The target is a bacterial reverse transcriptase-like protein, possibly a single domain of it: MTQLLIHTDGASRGNPGQAAYSFLVRKAGSIIKEDAGKLGIMTNNQAEYTALVHALEFALNTHPDADVIIHSDSELMVKQVQGEYKVKSEELKPLCFEARELISKMKGSVRLVHVRREQNKDADQLCNDALDDLR

The starting binder is a nanobody of 119 residues: QVKLEESGGGLVQAGRSLRLSCAASEHISNFLYMGWFRQAPGKERESVAVIFSIGDSTSYADSVKGRFTISRDNAKKTLYLQMNSLKPEDTAVYYCAALDSRSGRGQSWGQGTQVTVSS

This is the structural model for those sequences.
Amino acid sequence: MTQLLIHTDGASRGNPGQAAYSFLVRKAGSIIKEDAGKLGIMTNNQAEYTALVHALEFALNTHPDADVIIHSDSELMVKQVQGEYKVKSEELKPLCFEARELISKMKGSVRLVHVRREQNKDADQLCNDALDDLR
Amino acid sequence: QVKLEESGGGLVQAGRSLRLSCAASEHISNFLYMGWFRQAPGKERESVAVIFSIGDSTSYADSVKGRFTISRDNAKKTLYLQMNSLKPEDTAVYYCAALDSRSGRGQSWGQGTQVTVSS
Repeated sequence: MTQLLIHTDGASRGNPGQAAYSFLVRKAGSIIKEDAGKLGIMTNNQAEYTALVHALEFALNTHPDADVIIHSDSELMVKQVQGEYKVKSEELKPLCFEARELISKMKGSVRLVHVRREQNKDADQLCNDALDDLR
Repeated sequence: QVKLEESGGGLVQAGRSLRLSCAASEHISNFLYMGWFRQAPGKERESVAVIFSIGDSTSYADSVKGRFTISRDNAKKTLYLQMNSLKPEDTAVYYCAALDSRSGRGQSWGQGTQVTVSS
């Protein structure tokens, strides 16, 4: 019966360029986790997938029975993980595989939802803060 | 970025085995994944085998399942690919790759090692 609402974001300055990931987890209206970090040189899509994998790892490790809704402003990633788009990039295939493996290990449901950028601003700010080395 | 150096490639008869090694300049326990990719002449690079830090899960291309085994030795900072029952279509340059998810090291590639499988 536990539900987690998660927002993820990945960003790079250049493609590839200096990259960061972020995610936020809400449970019953309260933020229970914020995470962000620099990733080094990656593509935008690698950073988005890395954020998703980190969020899924958190959910699996802490609330494996929860129903999870993950929000991302990356339509490509959401549709690739859902199986609507093919993953043609060989460098993204391992990341998509790991995301799907983590989802399969959750005992509760996992749903990915594409949202507009303005509905993902908290995760975006965490990414930008990480890229700017803000404490 | 992490320096990755492959070794163990060569010319081998079909049906035989090779073991590739990839030495890393830094600890490998923190990578999101390490893996082997290959590129045959005139073809795009493809993923072959990947090992993930979380849960030690592995992924293999369909063409190598049951024949290839990826493994790692964190103490030696080394990734391995055991390649059994080699076929001519396994002929390619094999690249070691690592993706760091937290320490700012990003994506790293080795220079590649040639594997040639003769009939």

The site spans two helical stretches of the target, one bearing Gln46, Thr50, His54 and Glu57, the other Pro94, Leu95, Phe97, Glu98, Glu101 and Lys105. Beside them lie a strand running from Lys38 to Met42 and a loop carrying Glu90 and Glu91. The nanobody's CDR1 and CDR2 sit mainly against the second helix, CDR3 reaches the first helix and the strand, and the framework meets the loop.

Residues are numbered sequentially along each chain, not by an antibody scheme. All structures and binding outcomes here are predictions, with no affinity measurement behind them. Each mutant is compared with its parent, the best design up to that point.

Arg105 to Met, in the binder's CDR3, is favored by the calculation. The arginine only grazes the target's Leu39 and Gly40, and the methionine only grazes Leu39, so the contacts do not explain the gain. This mutant becomes the parent.

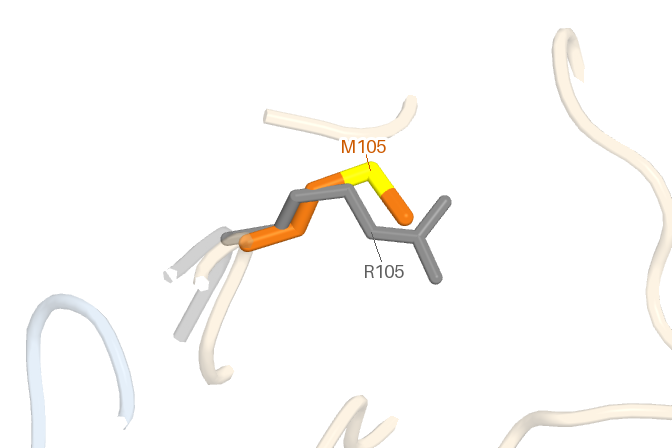
Arg105 to Met, with no target residue near enough to draw; close-ups show the old side chain in gray, the new in orange and target residues in blue. These views use one predicted model apiece and draw its polar contacts as dashes; the text goes by what most predictions agree on, which may be fewer bonds.

Ser57 to Arg, in CDR2, is predicted to be advantageous. In the parent, the serine hardly reaches the target's Glu98 and Glu101. Arginine forms a salt bridge with Glu98 and lies against Glu101, and its length and charge plausibly suit this acidic pair well enough to offset the nearby positive charge of target Lys105. Elsewhere, binder Gln107 gains a backbone hydrogen bond to target Ile41, while binder Ile54 slips away from Glu57. Arg57 is carried forward.

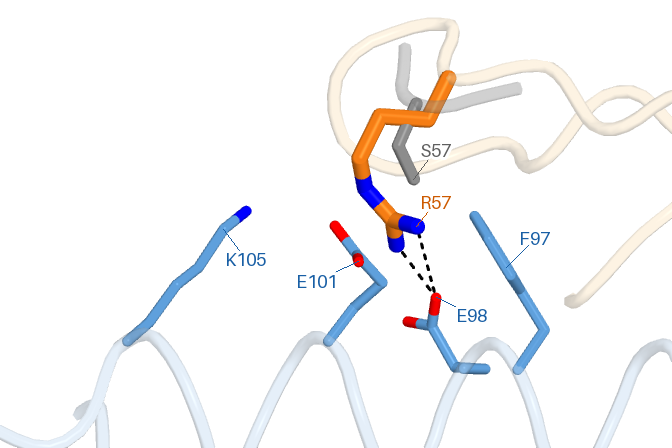
Ser57 to Arg, with target Phe97, Glu98, Glu101 and Lys105.

Phe52 to Arg, also in CDR2, is strongly disfavored by the calculation. The phenylalanine rests against the target's Pro94, Phe97 and Glu98, whereas the mutant cannot be placed on the target with confidence. Despite the neighboring glutamate, this spot probably wants a flat, nonpolar ring more than a flexible charged chain.

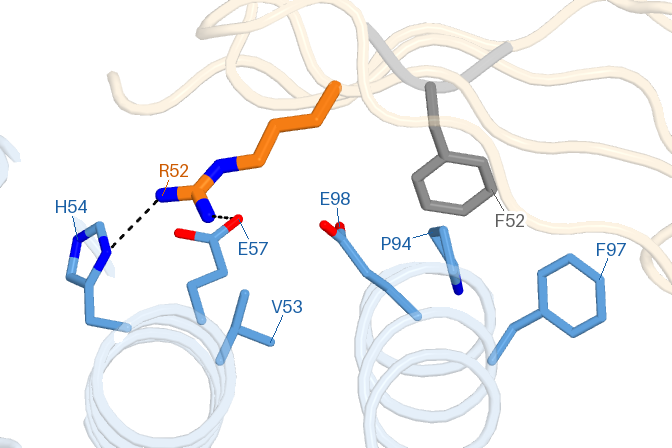
Phe52 to Arg, with target Val53, His54, Glu57, Pro94, Phe97 and Glu98.

Ser101 to Phe, in CDR3, makes the nanobody far less likely to bind, by the model. The serine hydrogen-bonds to target His54 through its backbone, and with phenylalanine no reliable complex emerges. A loop lying this close to the helix may leave no room for a ring.

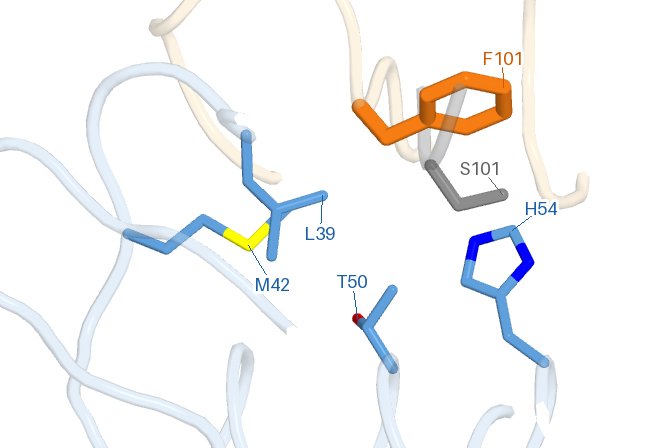
Ser101 to Phe, with target Leu39, Met42, Thr50 and His54.

Leu99 to Asn, in CDR3, is predicted to be severely damaging. Leucine nestles against the target's Met42 and Leu95, while the mutant has no well-defined binding mode. Asparagine is similar in size, which suggests that the trouble is a polar amide among hydrophobic neighbors.

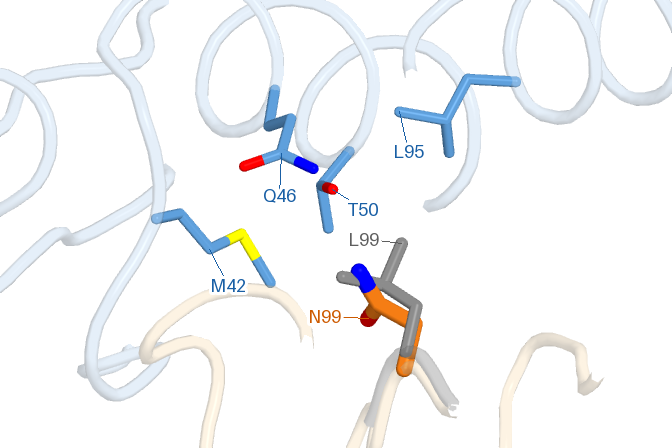
Leu99 to Asn, laid onto the parent's pose, with target Met42, Gln46, Thr50 and Leu95.

Gly106 to Val, further along CDR3, is heavily disfavored by the calculation. The glycine makes a backbone-to-backbone hydrogen bond with Leu39 on the target's strand, and the valine mutant fails to dock convincingly. A branched side chain may crowd the strand or prevent the backbone shape that this pairing needs.

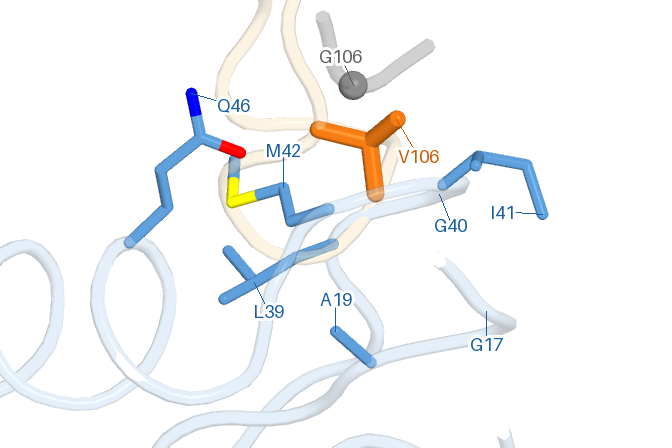
Gly106 to Val, laid onto the parent's pose, with target Gly17, Ala19, Leu39, Gly40, Ile41, Met42 and Gln46.

Ile54 to Val in CDR2, together with Arg102 to Thr in CDR3, is predicted to be tolerated, with about the same result as the parent. Both isoleucine and valine merely skim target Glu57. Arg102 hydrogen-bonds to and lies against target His54 and forms a salt bridge with Glu57, whereas threonine only brushes Lys38 and His54.

Meanwhile, binder Tyr33 gains contact with Leu95 and binder Arg57 with Glu98 and Lys105, though framework Ser47 loses a hydrogen bond to Glu90. Gains and losses may cancel, but the Arg102 salt bridge appears dispensable. Neither mutation is kept.

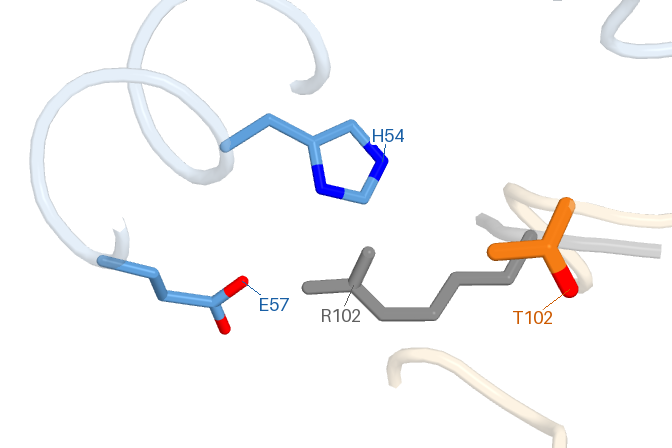
Arg102 to Thr, with target His54 and Glu57.

Gly104 to Ile, in CDR3, leaves the binder much less likely to bind, by the model. The glycine sits just at the edge of contact with target Lys38, Leu39 and Gly40, and the mutant's placement is uncertain. With so little contact to lose, the likelier cause is added bulk or lost flexibility where the loop passes the strand.

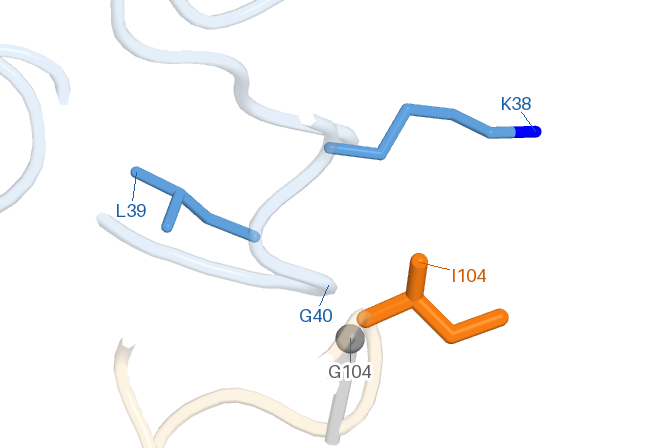
Gly104 to Ile, with target Lys38, Leu39 and Gly40.

Ser101 to Gly with Arg102 to Tyr, both in CDR3, is favored by the calculation. Glycine keeps the backbone hydrogen bond to target His54, so that bond needs no serine side chain. Tyrosine gives up arginine's hydrogen bond to His54 but still lies against it, and replaces the Glu57 salt bridge with a hydrogen bond. Binder Tyr33 again gains contact with Leu95, and Ser47 again loses a bond to Glu90.

A pliable glycine might help the aromatic ring settle beside the histidine, but neither mutation is tested alone, so the credit cannot be divided. Both enter the parent.

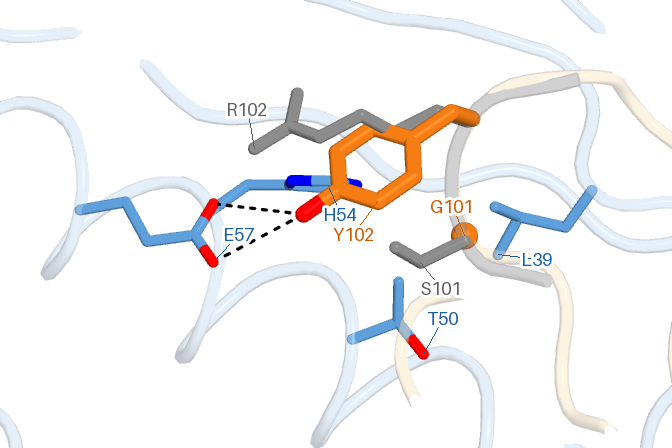
Ser101 to Gly and Arg102 to Tyr, with target Leu39, Thr50, His54 and Glu57.

Phe52 to Trp is predicted to be damaging. Tryptophan meets the same target residues, Pro94, Phe97 and Glu98, and binder Tyr33 gains a hydrogen bond to the backbone of Glu91. However, binder Phe37 loses contact with Glu91 and binder Ser59 with Phe97. The larger ring seems to unsettle its neighbors, so being aromatic is not enough.

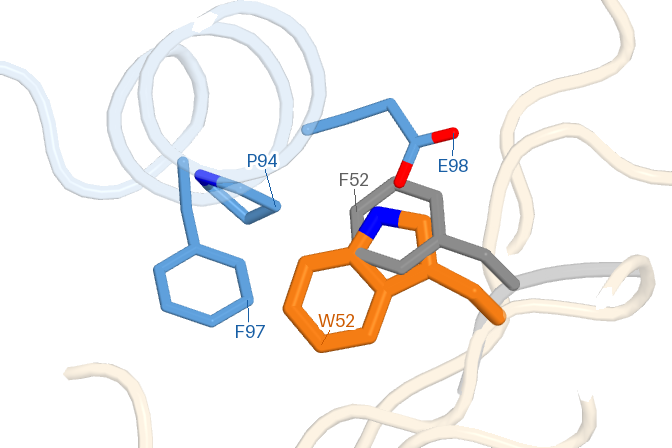
Phe52 to Trp, with target Pro94, Phe97 and Glu98.

Phe52 to Arg, now made in the current parent, is again strongly disfavored by the calculation. The ring's contacts with Pro94, Phe97 and Glu98 give way to no trustworthy arrangement at all. The altered CDR3 evidently does not compensate.

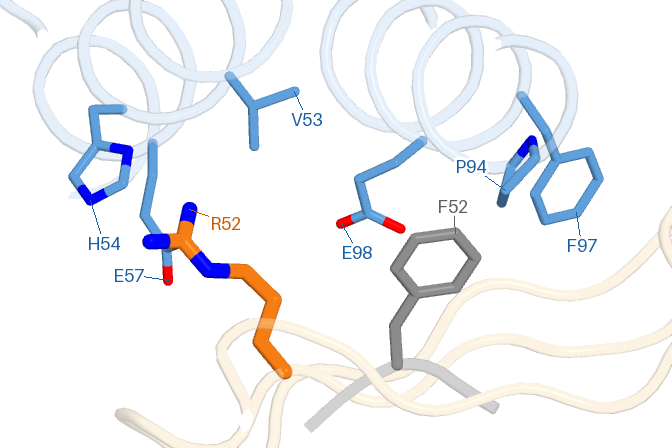
Phe52 to Arg in the later parent, with target Val53, His54, Glu57, Pro94, Phe97 and Glu98.

Ile54 to Arg is predicted to be neutral. Isoleucine touches target Glu57 in this parent, and arginine turns that contact into a salt bridge. The pairing may only repay the cost of drawing two charges out of water. Ile54 stays.

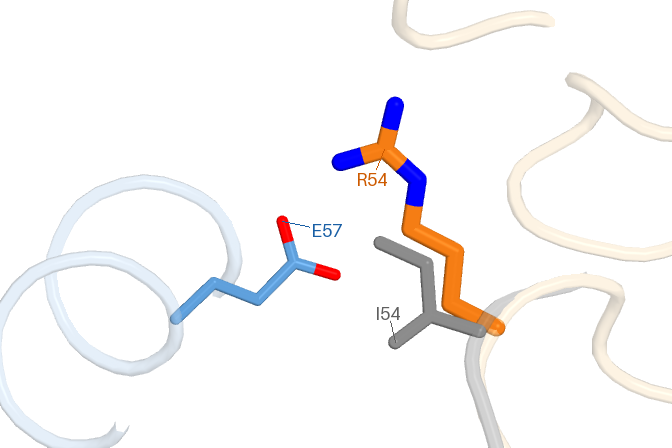
Ile54 to Arg, with target Glu57.

Tyr33 to Leu, in CDR1, is far less likely to bind, by the model. Tyrosine covers the target's Pro94 and Leu95, while leucine reaches only Leu95. The losses spread: binder Leu32 leaves Leu95, and the hydrogen bonds from binder Tyr102 to Glu57 and from Gln107 to Gln46 disappear. The broad ring may help seat CDR1 and CDR3 together.

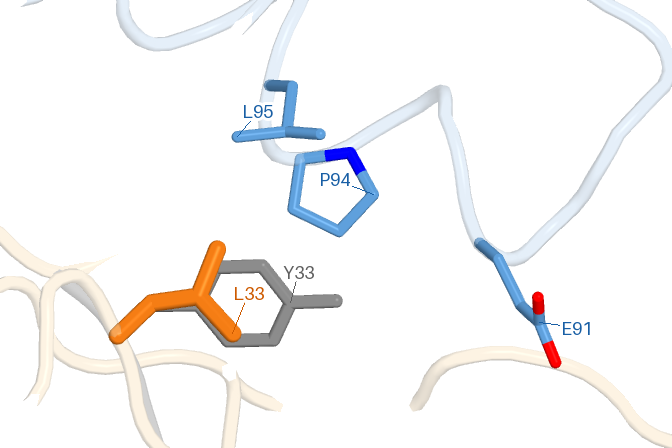
Tyr33 to Leu, with target Glu91, Pro94 and Leu95.

Phe52 to Gly is predicted to be highly damaging. Nothing replaces the ring against Pro94, Phe97 and Glu98, and the model settles on no dependable complex. With arginine and tryptophan also disfavored, phenylalanine's particular size and shape appear to matter.

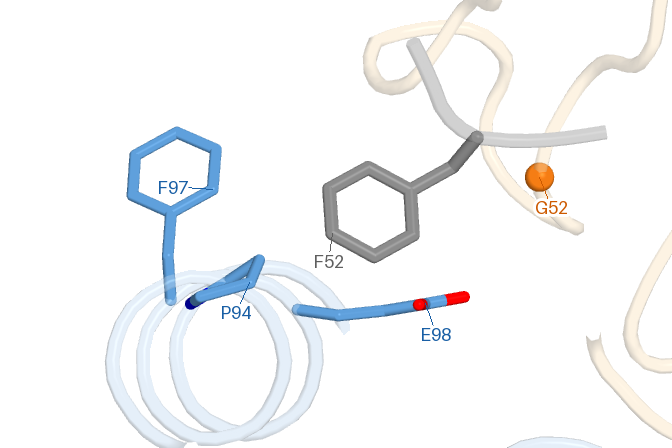
Phe52 to Gly, with target Pro94, Phe97 and Glu98.

Ser59 to Pro, in CDR2, is favored by the calculation. Both residues lie against target Phe97. Binder Phe52 shifts its contact from Phe97 to Leu95, and Tyr102 loses its hydrogen bond to Glu57. Proline may offer the aromatic ring a better nonpolar surface or stiffen the binder locally, though the contacts alone do not show why. The mutation is kept.

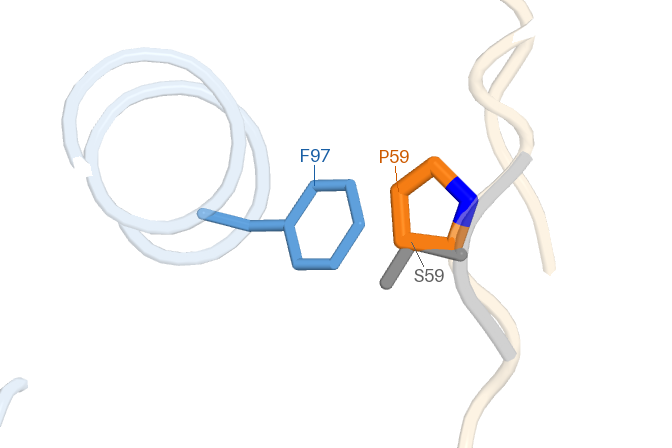
Ser59 to Pro, with target Phe97.

This mutant is the best design overall, combining Arg57, Pro59, Gly101, Tyr102 and Met105. It has a confidently modelled interface and is far more likely to bind than the starting nanobody, by the model.

The final sequence is: QVKLEESGGGLVQAGRSLRLSCAASEHISNFLYMGWFRQAPGKERESVAVIFSIGDRTPYADSVKGRFTISRDNAKKTLYLQMNSLKPEDTAVYYCAALDGYSGMGQSWGQGTQVTVSS

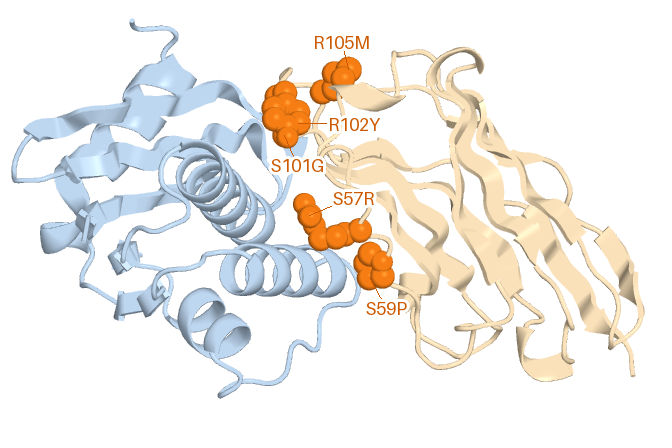
The final complex, with the target in pale blue, the binder in pale orange and side chains that differ from the start as orange spheres.

Against this target, the predictions favor nonpolar cover for the patch formed by Met42, Pro94, Leu95 and Phe97, supplied by the binder's Tyr33, Phe52, Leu99 and Pro59. They also favor a close-fitting CDR3, with a small residue at 101 beside target His54, glycines at 104 and 106, and backbone hydrogen bonds from 104, 106 and 107 to the target's strand. Tyr102 is favored in combination with Gly101. The framework contacts with Glu90 and Glu91 largely persist, but the residues making them are untested.

Positive charge is predicted to help at binder position 57, facing Glu98 and Glu101, whereas salt bridges to Glu57 bring no clear benefit. The calculations argue against bulk at 101, 104 or 106, a polar replacement for Leu99, loss of the ring at 33, and exchanging Phe52 for something larger, smaller or charged.